User: The target is 6,7-dimethyl-8-ribityllumazine synthase from Herpetosiphon aurantiacus.

Target sequence: MNVIEGNLIGTGLRVAIVIARWNDFIGGNLLEGAVNTLKRHGVNDDDISVAWCPGSYEIPLVVKKIAERGQHDAIITLGAVIRGATSHYEVVVNAVSSGVTKVMHDTGIPVLLGVLTTDTIEQAIERAGTKAGNKGSECAVAAIEMANLLKQL

Starting binder sequence: GKEEEEEEEEELEDELEFYRKFIRKAQRKIKRLEKSIKKLKSKKDKDDGYDEYVYYELKEKLKYIKEYLKRAIKMYKKALKELEELEEDEDDQ

Backbone model:
Amino acid sequence: MNVIEGNLIGTGLRVAIVIARWNDFIGGNLLEGAVNTLKRHGVNDDDISVAWCPGSYEIPLVVKKIAERGQHDAIITLGAVIRGATSHYEVVVNAVSSGVTKVMHDTGIPVLLGVLTTDTIEQAIERAGTKAGNKGSECAVAAIEMANLLKQL
Amino acid sequence: GKEEEEEEEEELEDELEFYRKFIRKAQRKIKRLEKSIKKLKSKKDKDDGYDEYVYYELKEKLKYIKEYLKRAIKMYKKALKELEELEEDEDDQ
Repeated sequence: MNVIEGNLIGTGLRVAIVIARWNDFIGGNLLEGAVNTLKRHGVNDDDISVAWCPGSYEIPLVVKKIAERGQHDAIITLGAVIRGATSHYEVVVNAVSSGVTKVMHDTGIPVLLGVLTTDTIEQAIERAGTKAGNKGSECAVAAIEMANLLKQL
Repeated sequence: GKEEEEEEEEELEDELEFYRKFIRKAQRKIKRLEKSIKKLKSKKDKDDGYDEYVYYELKEKLKYIKEYLKRAIKMYKKALKELEELEEDEDDQ
């Protein structure tokens, strides 16, 4: 049996982070988790790029532009979308998930979905660094693994 | 058992530390936003470069940071009460 796996060694990887400014207090905790985790796995600070956009709805376009330039091994998306008045929440969530997925498949660059989608503010806080973990940190590990896996394929 | 309760206590203590840091960060952000808003309000009163988009953007940001602070304080108090109740149950054994 031939097992193909990505290791968690970040040395030499170039990682872009696309983060929504809306709810940036939550997003900042996610960013902190992502950057710290990338560095702990050997990603050079100079090889981490951070692009801020106004809201989560804009994330797929920024991801598309970054991915098309081919200068990164993985892209992490970060943000928080908390349910408020009804249909707007679902529009934003669907646009983000669909748009990020399409970019990843169109370009072959792994795009990690770290945009929190929660019903409450409490849930978002819990996912930004409590015992429920830090989604930004989780995405950083996955980004390294995916980048290394794809280099073997 | 006793070991499981000690692990639960440790988890609650870690959770409380996270909320303390989160609350402190929120309070600092609120102070900075209030200062920035006051500075823009002063410019508006003098009619010398007021930017209405920036003013209202900062006001909206302040509103939601205050809501996060309120919720984090409530979560902190709940976790603290849970820890105190767990410690009391141990003493009653």

Reply: All structures and binding outcomes here are computer predictions, not measurements.

User: In the model, does E15N+R71V+K78R+D89E tighten or loosen the complex?

Reply: It tightens the predicted complex and becomes the current lead. On the binder's first helix, Asn15 hydrogen-bonds to the backbone of target Lys131, which Glu15 only grazed. On the second, Val71 gives up arginine's salt bridge to target Glu122 but adds hydrophobic contact with Ile125, while Arg78 takes over the bridge. Glu89 makes no lasting contact. No single replacement can be credited.

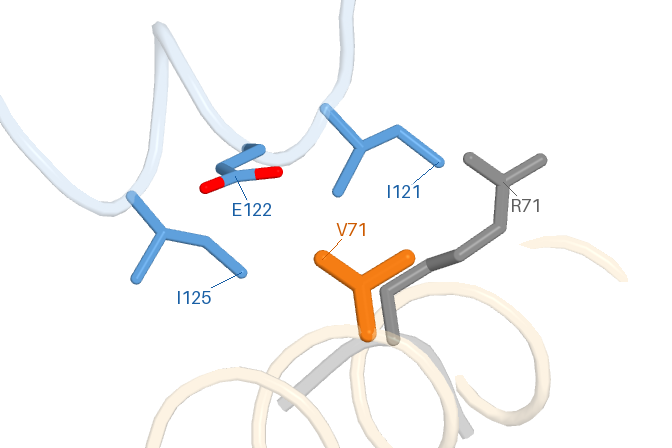
R71V beside target Ile121, Glu122 and Ile125, with the old side chain gray, the new one orange and target residues blue. Only one of the repeated predictions is pictured each time, with dashes for its possible hydrogen bonds; the text goes by what most predictions agree on, which may be fewer bonds.

User: Is D14E+N15T+F18Q+M75R an improvement over the current lead?

Reply: No, it is a large predicted step backward. Binder positions 14 and 15 all but release target Lys131. Phe18 lay across the target's Ile125 and Ala128–Thr130 loop, whereas Gln18 reaches only Thr130. Arg75 gains salt bridges to target Glu122 and Glu126, but methionine's contact with Ile125 and the Arg78 bridge go. The new charge pairs apparently cannot offset these losses.

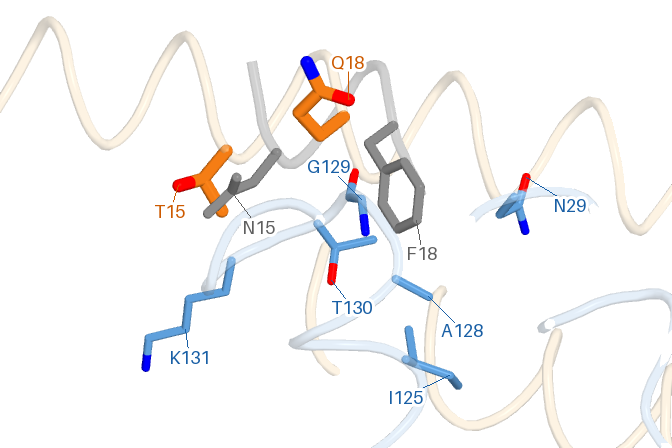
F18Q and N15T beside target Ile125 and Ala128–Lys131.

User: I'm considering ordering F18M+A26F+K29Y+V71Y. Should it bind better or worse?

Reply: Much worse, by prediction. The model cannot place this binder reliably, so contacts offer no explanation. Losing the binder's Phe18 ring or crowding the interface with new aromatics are both possibilities.

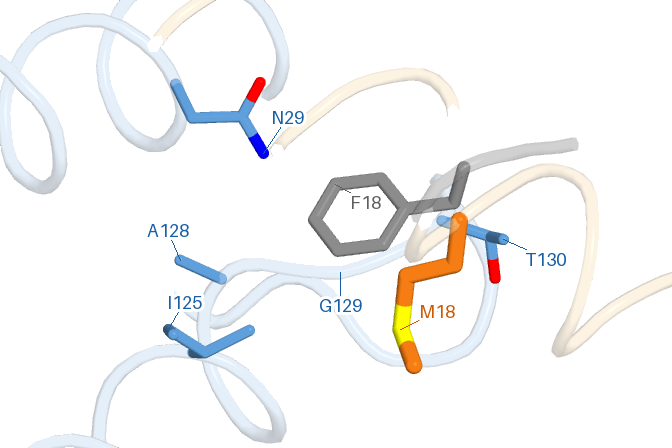
F18M with target Ile125 and Ala128–Thr130.

User: True or false: Y19T+R78H strengthens predicted binding.

Reply: False; predicted binding weakens. Binder Tyr19 rested against target Thr130, which the shorter threonine hardly reaches. His78, shorter than arginine and mostly neutral, loses the salt bridge to target Glu122. Either loss could matter.

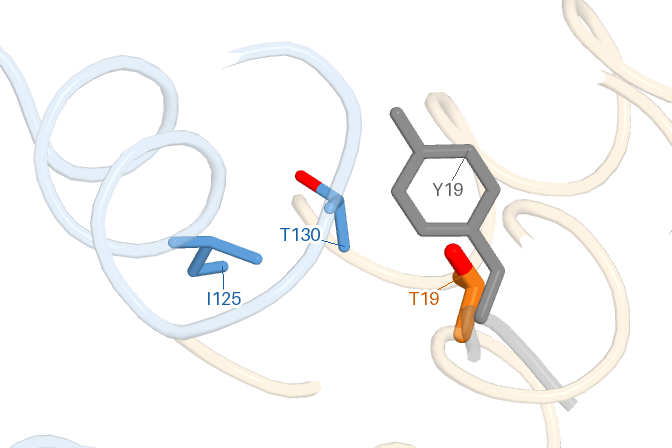
Y19T near target Ile125 and Thr130.

User: Does N15Q+F22H+M75E tighten or loosen the modelled complex?

Reply: It loosens it greatly. Binder Phe22, on the first helix, sat against the target's hydrophobic Phe25, Ile26 and Ile125; the more polar histidine only brushes Phe25 and Asn29. Gln15 loses the backbone hydrogen bond, and Glu75 brings negative charge close to target Glu122 and Glu126, where repulsion is likely.

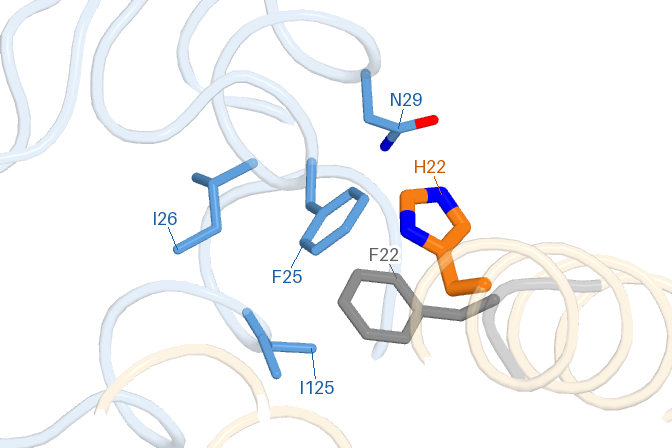
F22H among target Phe25, Ile26, Asn29 and Ile125.

User: Does D14N+F18Y improve on the current lead?

Reply: No, it is predicted to be on par. Binder Tyr18 keeps phenylalanine's contacts and adds a hydrogen bond to the backbone of target Ile125. Neutral Asn14 loses aspartate's salt bridge to target Lys131. The effects may cancel, or both may be small.

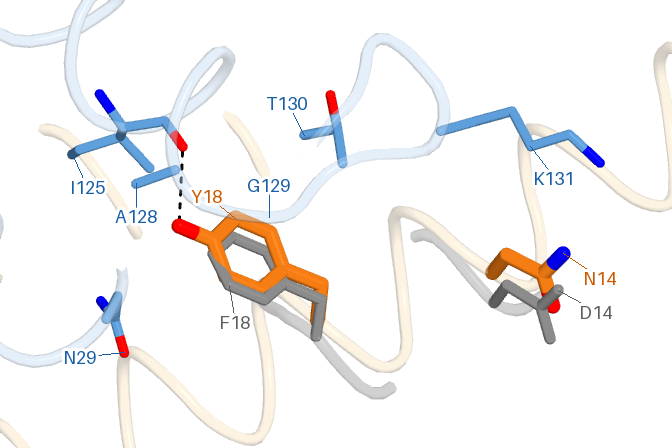
F18Y and D14N beside target Ile125 and Ala128–Lys131.

User: If I order F18Y+A72R, should I expect better or worse binding?

Reply: Expect far worse. Arg72, on the binder's second helix, presses against target Ile125, which alanine scarcely met. The binder shifts, leaving Tyr18 with only glancing contacts and separating Phe22 from target Phe25. Since Tyr18 fits in the previous trial, arginine's bulk is the likelier cause.

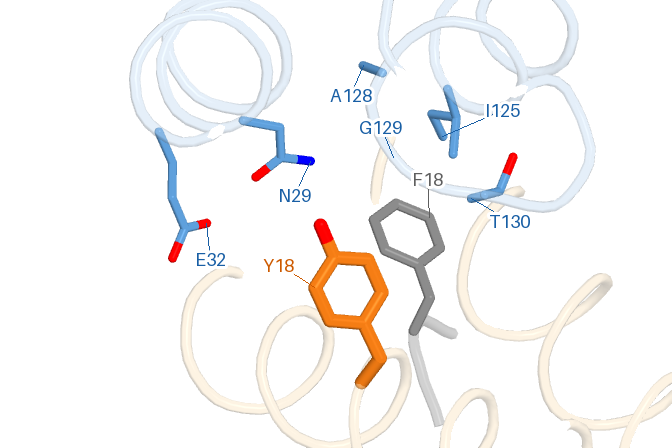
F18Y with target Asn29, Glu32, Ile125 and Ala128–Thr130.

User: True or false: E11D+Y68I strengthens binding in the model.

Reply: True; predicted binding improves, and this becomes the current lead. Binder Asp11 touches target Lys131 as glutamate did. On the second helix, Ile68 sacrifices tyrosine's hydrogen bond to target Asn23 but adds Ile26 to its contacts with Phe25 and Ile121. A branched aliphatic side chain plausibly suits this hydrophobic patch. Binder Lys29 and Lys61 also gain salt bridges to target Asp24.

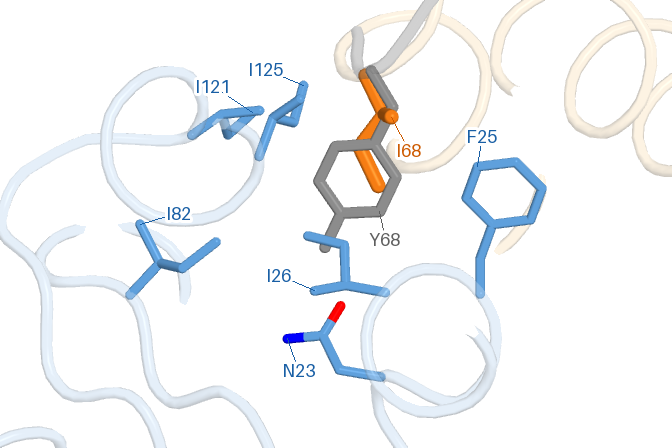
Y68I among target Asn23, Phe25, Ile26 and Ile121.

User: Does R20K+Y50A+Y64N+V71T tighten or loosen the predicted complex?

Reply: Neither; it is about the same. Binder positions 20 and 50, the latter in a loop, stay clear of the target. Asn64 preserves tyrosine's hydrogen bond to target Asn23. Thr71, shaped much like valine, keeps target Ile121 and Glu122 and also reaches Ile125, suggesting that a small branched residue suffices.

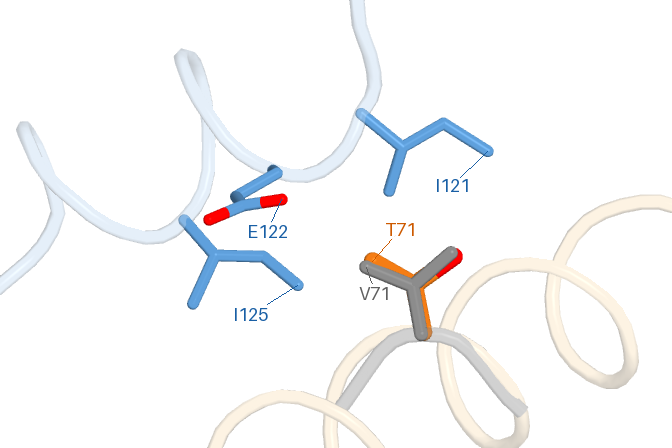
V71T beside target Ile121, Glu122 and Ile125.

User: Is D11E+A26L+Y64F+I65L an improvement?

Reply: No, the prediction puts it level with the current lead. Binder Glu11 still meets target Lys131, and Leu26 still meets target Phe25. Phe64 trades the hydrogen bond to target Asn23 for contact with Ile121, while Leu65 and Ile68 draw away from Phe25. Gains and losses seem to balance.

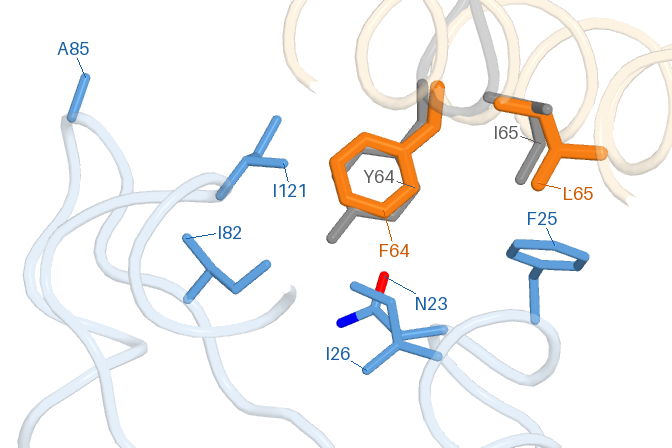
Y64F and I65L near target Asn23, Phe25 and Ile121.

User: Would an order of D14S+F22L+A26K+K29R get me a better or worse binder?

Reply: A much worse one, the model predicts. Binder Ser14 and Arg29 lose the salt bridges to target Lys131 and Asp24, respectively. Leu22 keeps target Phe25 and Ile125 but misses Asn29, and Lys26 puts a charge beside the Phe25 ring. Leucine may fill the site less well than phenylalanine, though the blame cannot be divided.

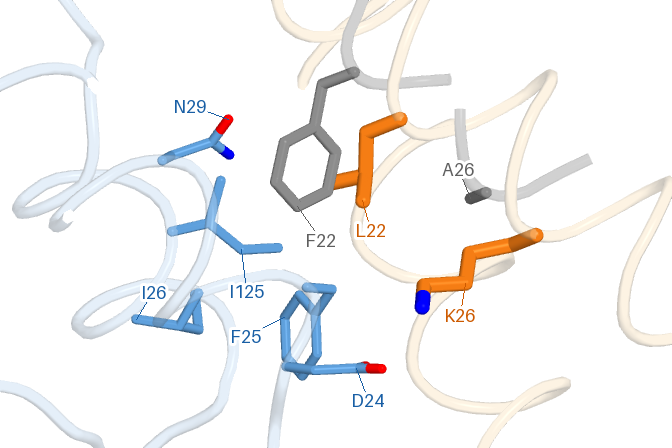
F22L and A26K near target Phe25, Asn29 and Ile125.

User: True or false: K25F+K61N+R78E strengthens computed binding.

Reply: False; computed binding drops. The binder's Lys25 both leaned on the target's Phe25 and paired with its Glu32, and phenylalanine does only the former. Asn61 and Glu78 forfeit the bridges to target Asp24 and Glu122. Removing positive charges from around these acidic residues probably hurts, even though binder Lys21 picks up Glu32.

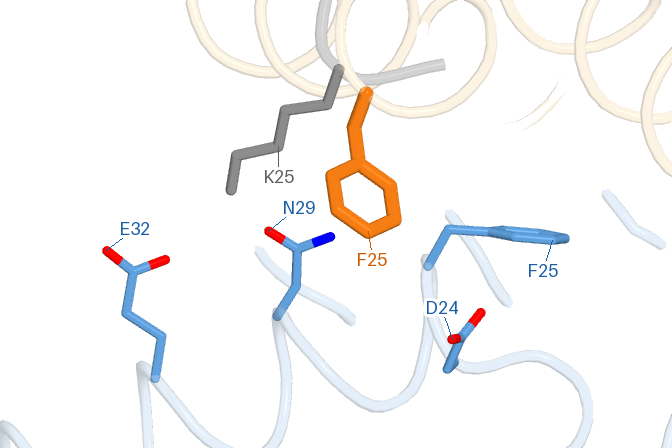
K25F near target Phe25 and Glu32.

User: In the model, does D11Y+F18L+K25Y+R78H tighten or loosen the complex?

Reply: It loosens the modelled complex. Binder Leu18 keeps target Ala128 and Gly129 but loses Ile125 and Thr130, suggesting it covers too little surface. Tyr11 leaves target Lys131, as does Asp14. Tyr25 and His78 give up the salt bridges to target Glu32 and Glu122.

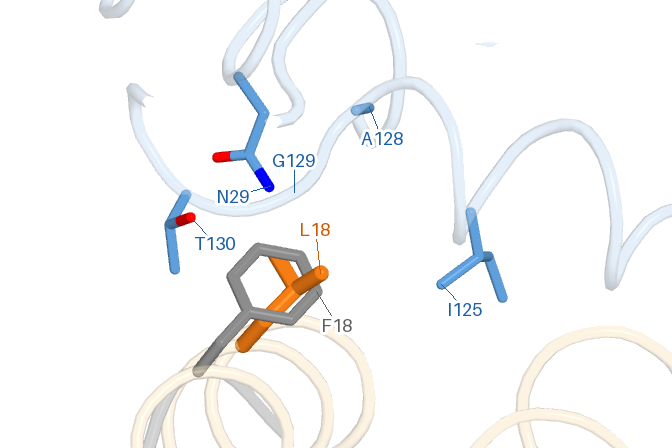
F18L beside target Ile125 and Ala128–Thr130.

User: Does I68S+M75N+R78Y improve on the current lead?

Reply: No, it is a major predicted setback. Binder Ser68, small and polar, largely vacates the patch formed by target Phe25, Ile26 and Ile121. Asn75 hydrogen-bonds to target Glu122 but loses Ile125 and Glu126, and Tyr78 cannot replace arginine's salt bridge. Lost hydrophobic contact is a likely contributor.

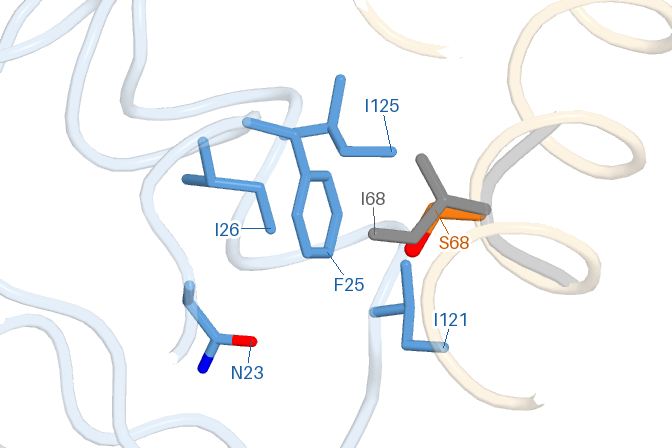
I68S among target Phe25, Ile26, Ile121 and Ile125.

User: I'm weighing an order of F22R+A26L+E67D. Better or worse?

Reply: Predicted binding is far worse. Binder Arg22 gains a hydrogen bond to target Asn29 and a salt bridge to Glu32, but abandons Ile125. The shorter Asp67 hardly reaches target Ile121, and binder Asp11 and Asp14 release Lys131. Leu26 still meets target Phe25, as it does in an earlier neutral trial, so suspicion falls more on losing Phe22.

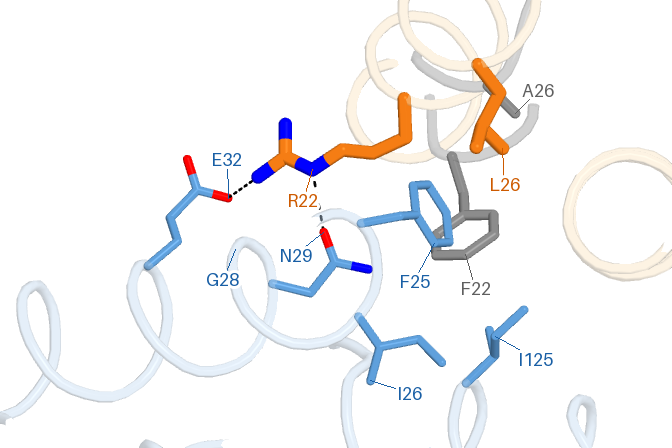
F22R and A26L near target Phe25, Asn29, Glu32 and Ile125.

User: True or false: D14Y+K61R+Y64F strengthens predicted binding.

Reply: True; predicted binding improves, making this the current lead. Binder Tyr14 exchanges aspartate's salt bridge for ring contact with target Thr130 and Lys131. Arg61 keeps the bridge to target Asp24. Phe64 loses its hydrogen bond but lies against target Asn23 and Ile121. Y64F also appears in a neutral trial, so Tyr14 or Arg61 may supply the gain, but neither is tested alone.

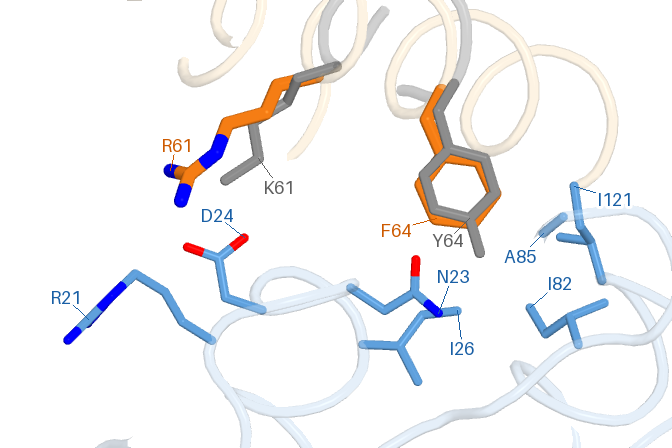
Y64F and K61R near target Asn23, Asp24 and Ile121.

User: Which design is best overall?

Reply: That one, carrying the replacements from trials 1, 8 and 16. It is predicted to bind far better than the starting binder, with a confidently modelled interface.

Final sequence: GKEEEEEEEEDLEYNLEFYRKFIRKAQRKIKRLEKSIKKLKSKKDKDDGYDEYVYYELKERLKFIKEILKVAIKMYKRALKELEELEEEEDDQ

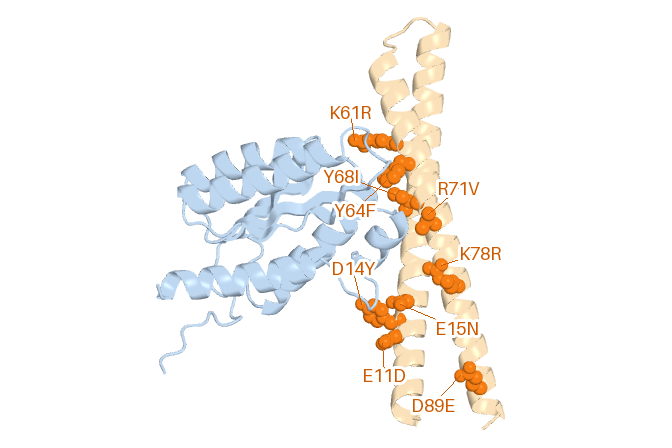
The final complex, with the target pale blue, the binder pale orange and side chains that differ from the start as orange spheres.

User: What does this target want from a binder?

Reply: The predictions favor hydrophobic cover over target Phe25, Ile26, Ile121 and Ile125, supplied by binder Phe22, Ile68 and Met75, with a small branched residue at 71. Along the target's Ala128–Lys131 loop, they favor an aromatic ring at binder position 18, Asn15 for its backbone hydrogen bond, and Tyr19, with Tyr14 also fitting well. Around the edge, they favor positive charges: binder Lys29 and Lys61 or Arg61 for target Asp24, Lys25 for Glu32, and Arg78 for Glu122.

They disfavor polar replacements at binder positions 22, 68 and 75, even ones that add hydrogen bonds or salt bridges, along with arginine at 72 and acidic residues facing target Glu122. Because every trial combines replacements, these preferences are inferences from recurring patterns and contacts.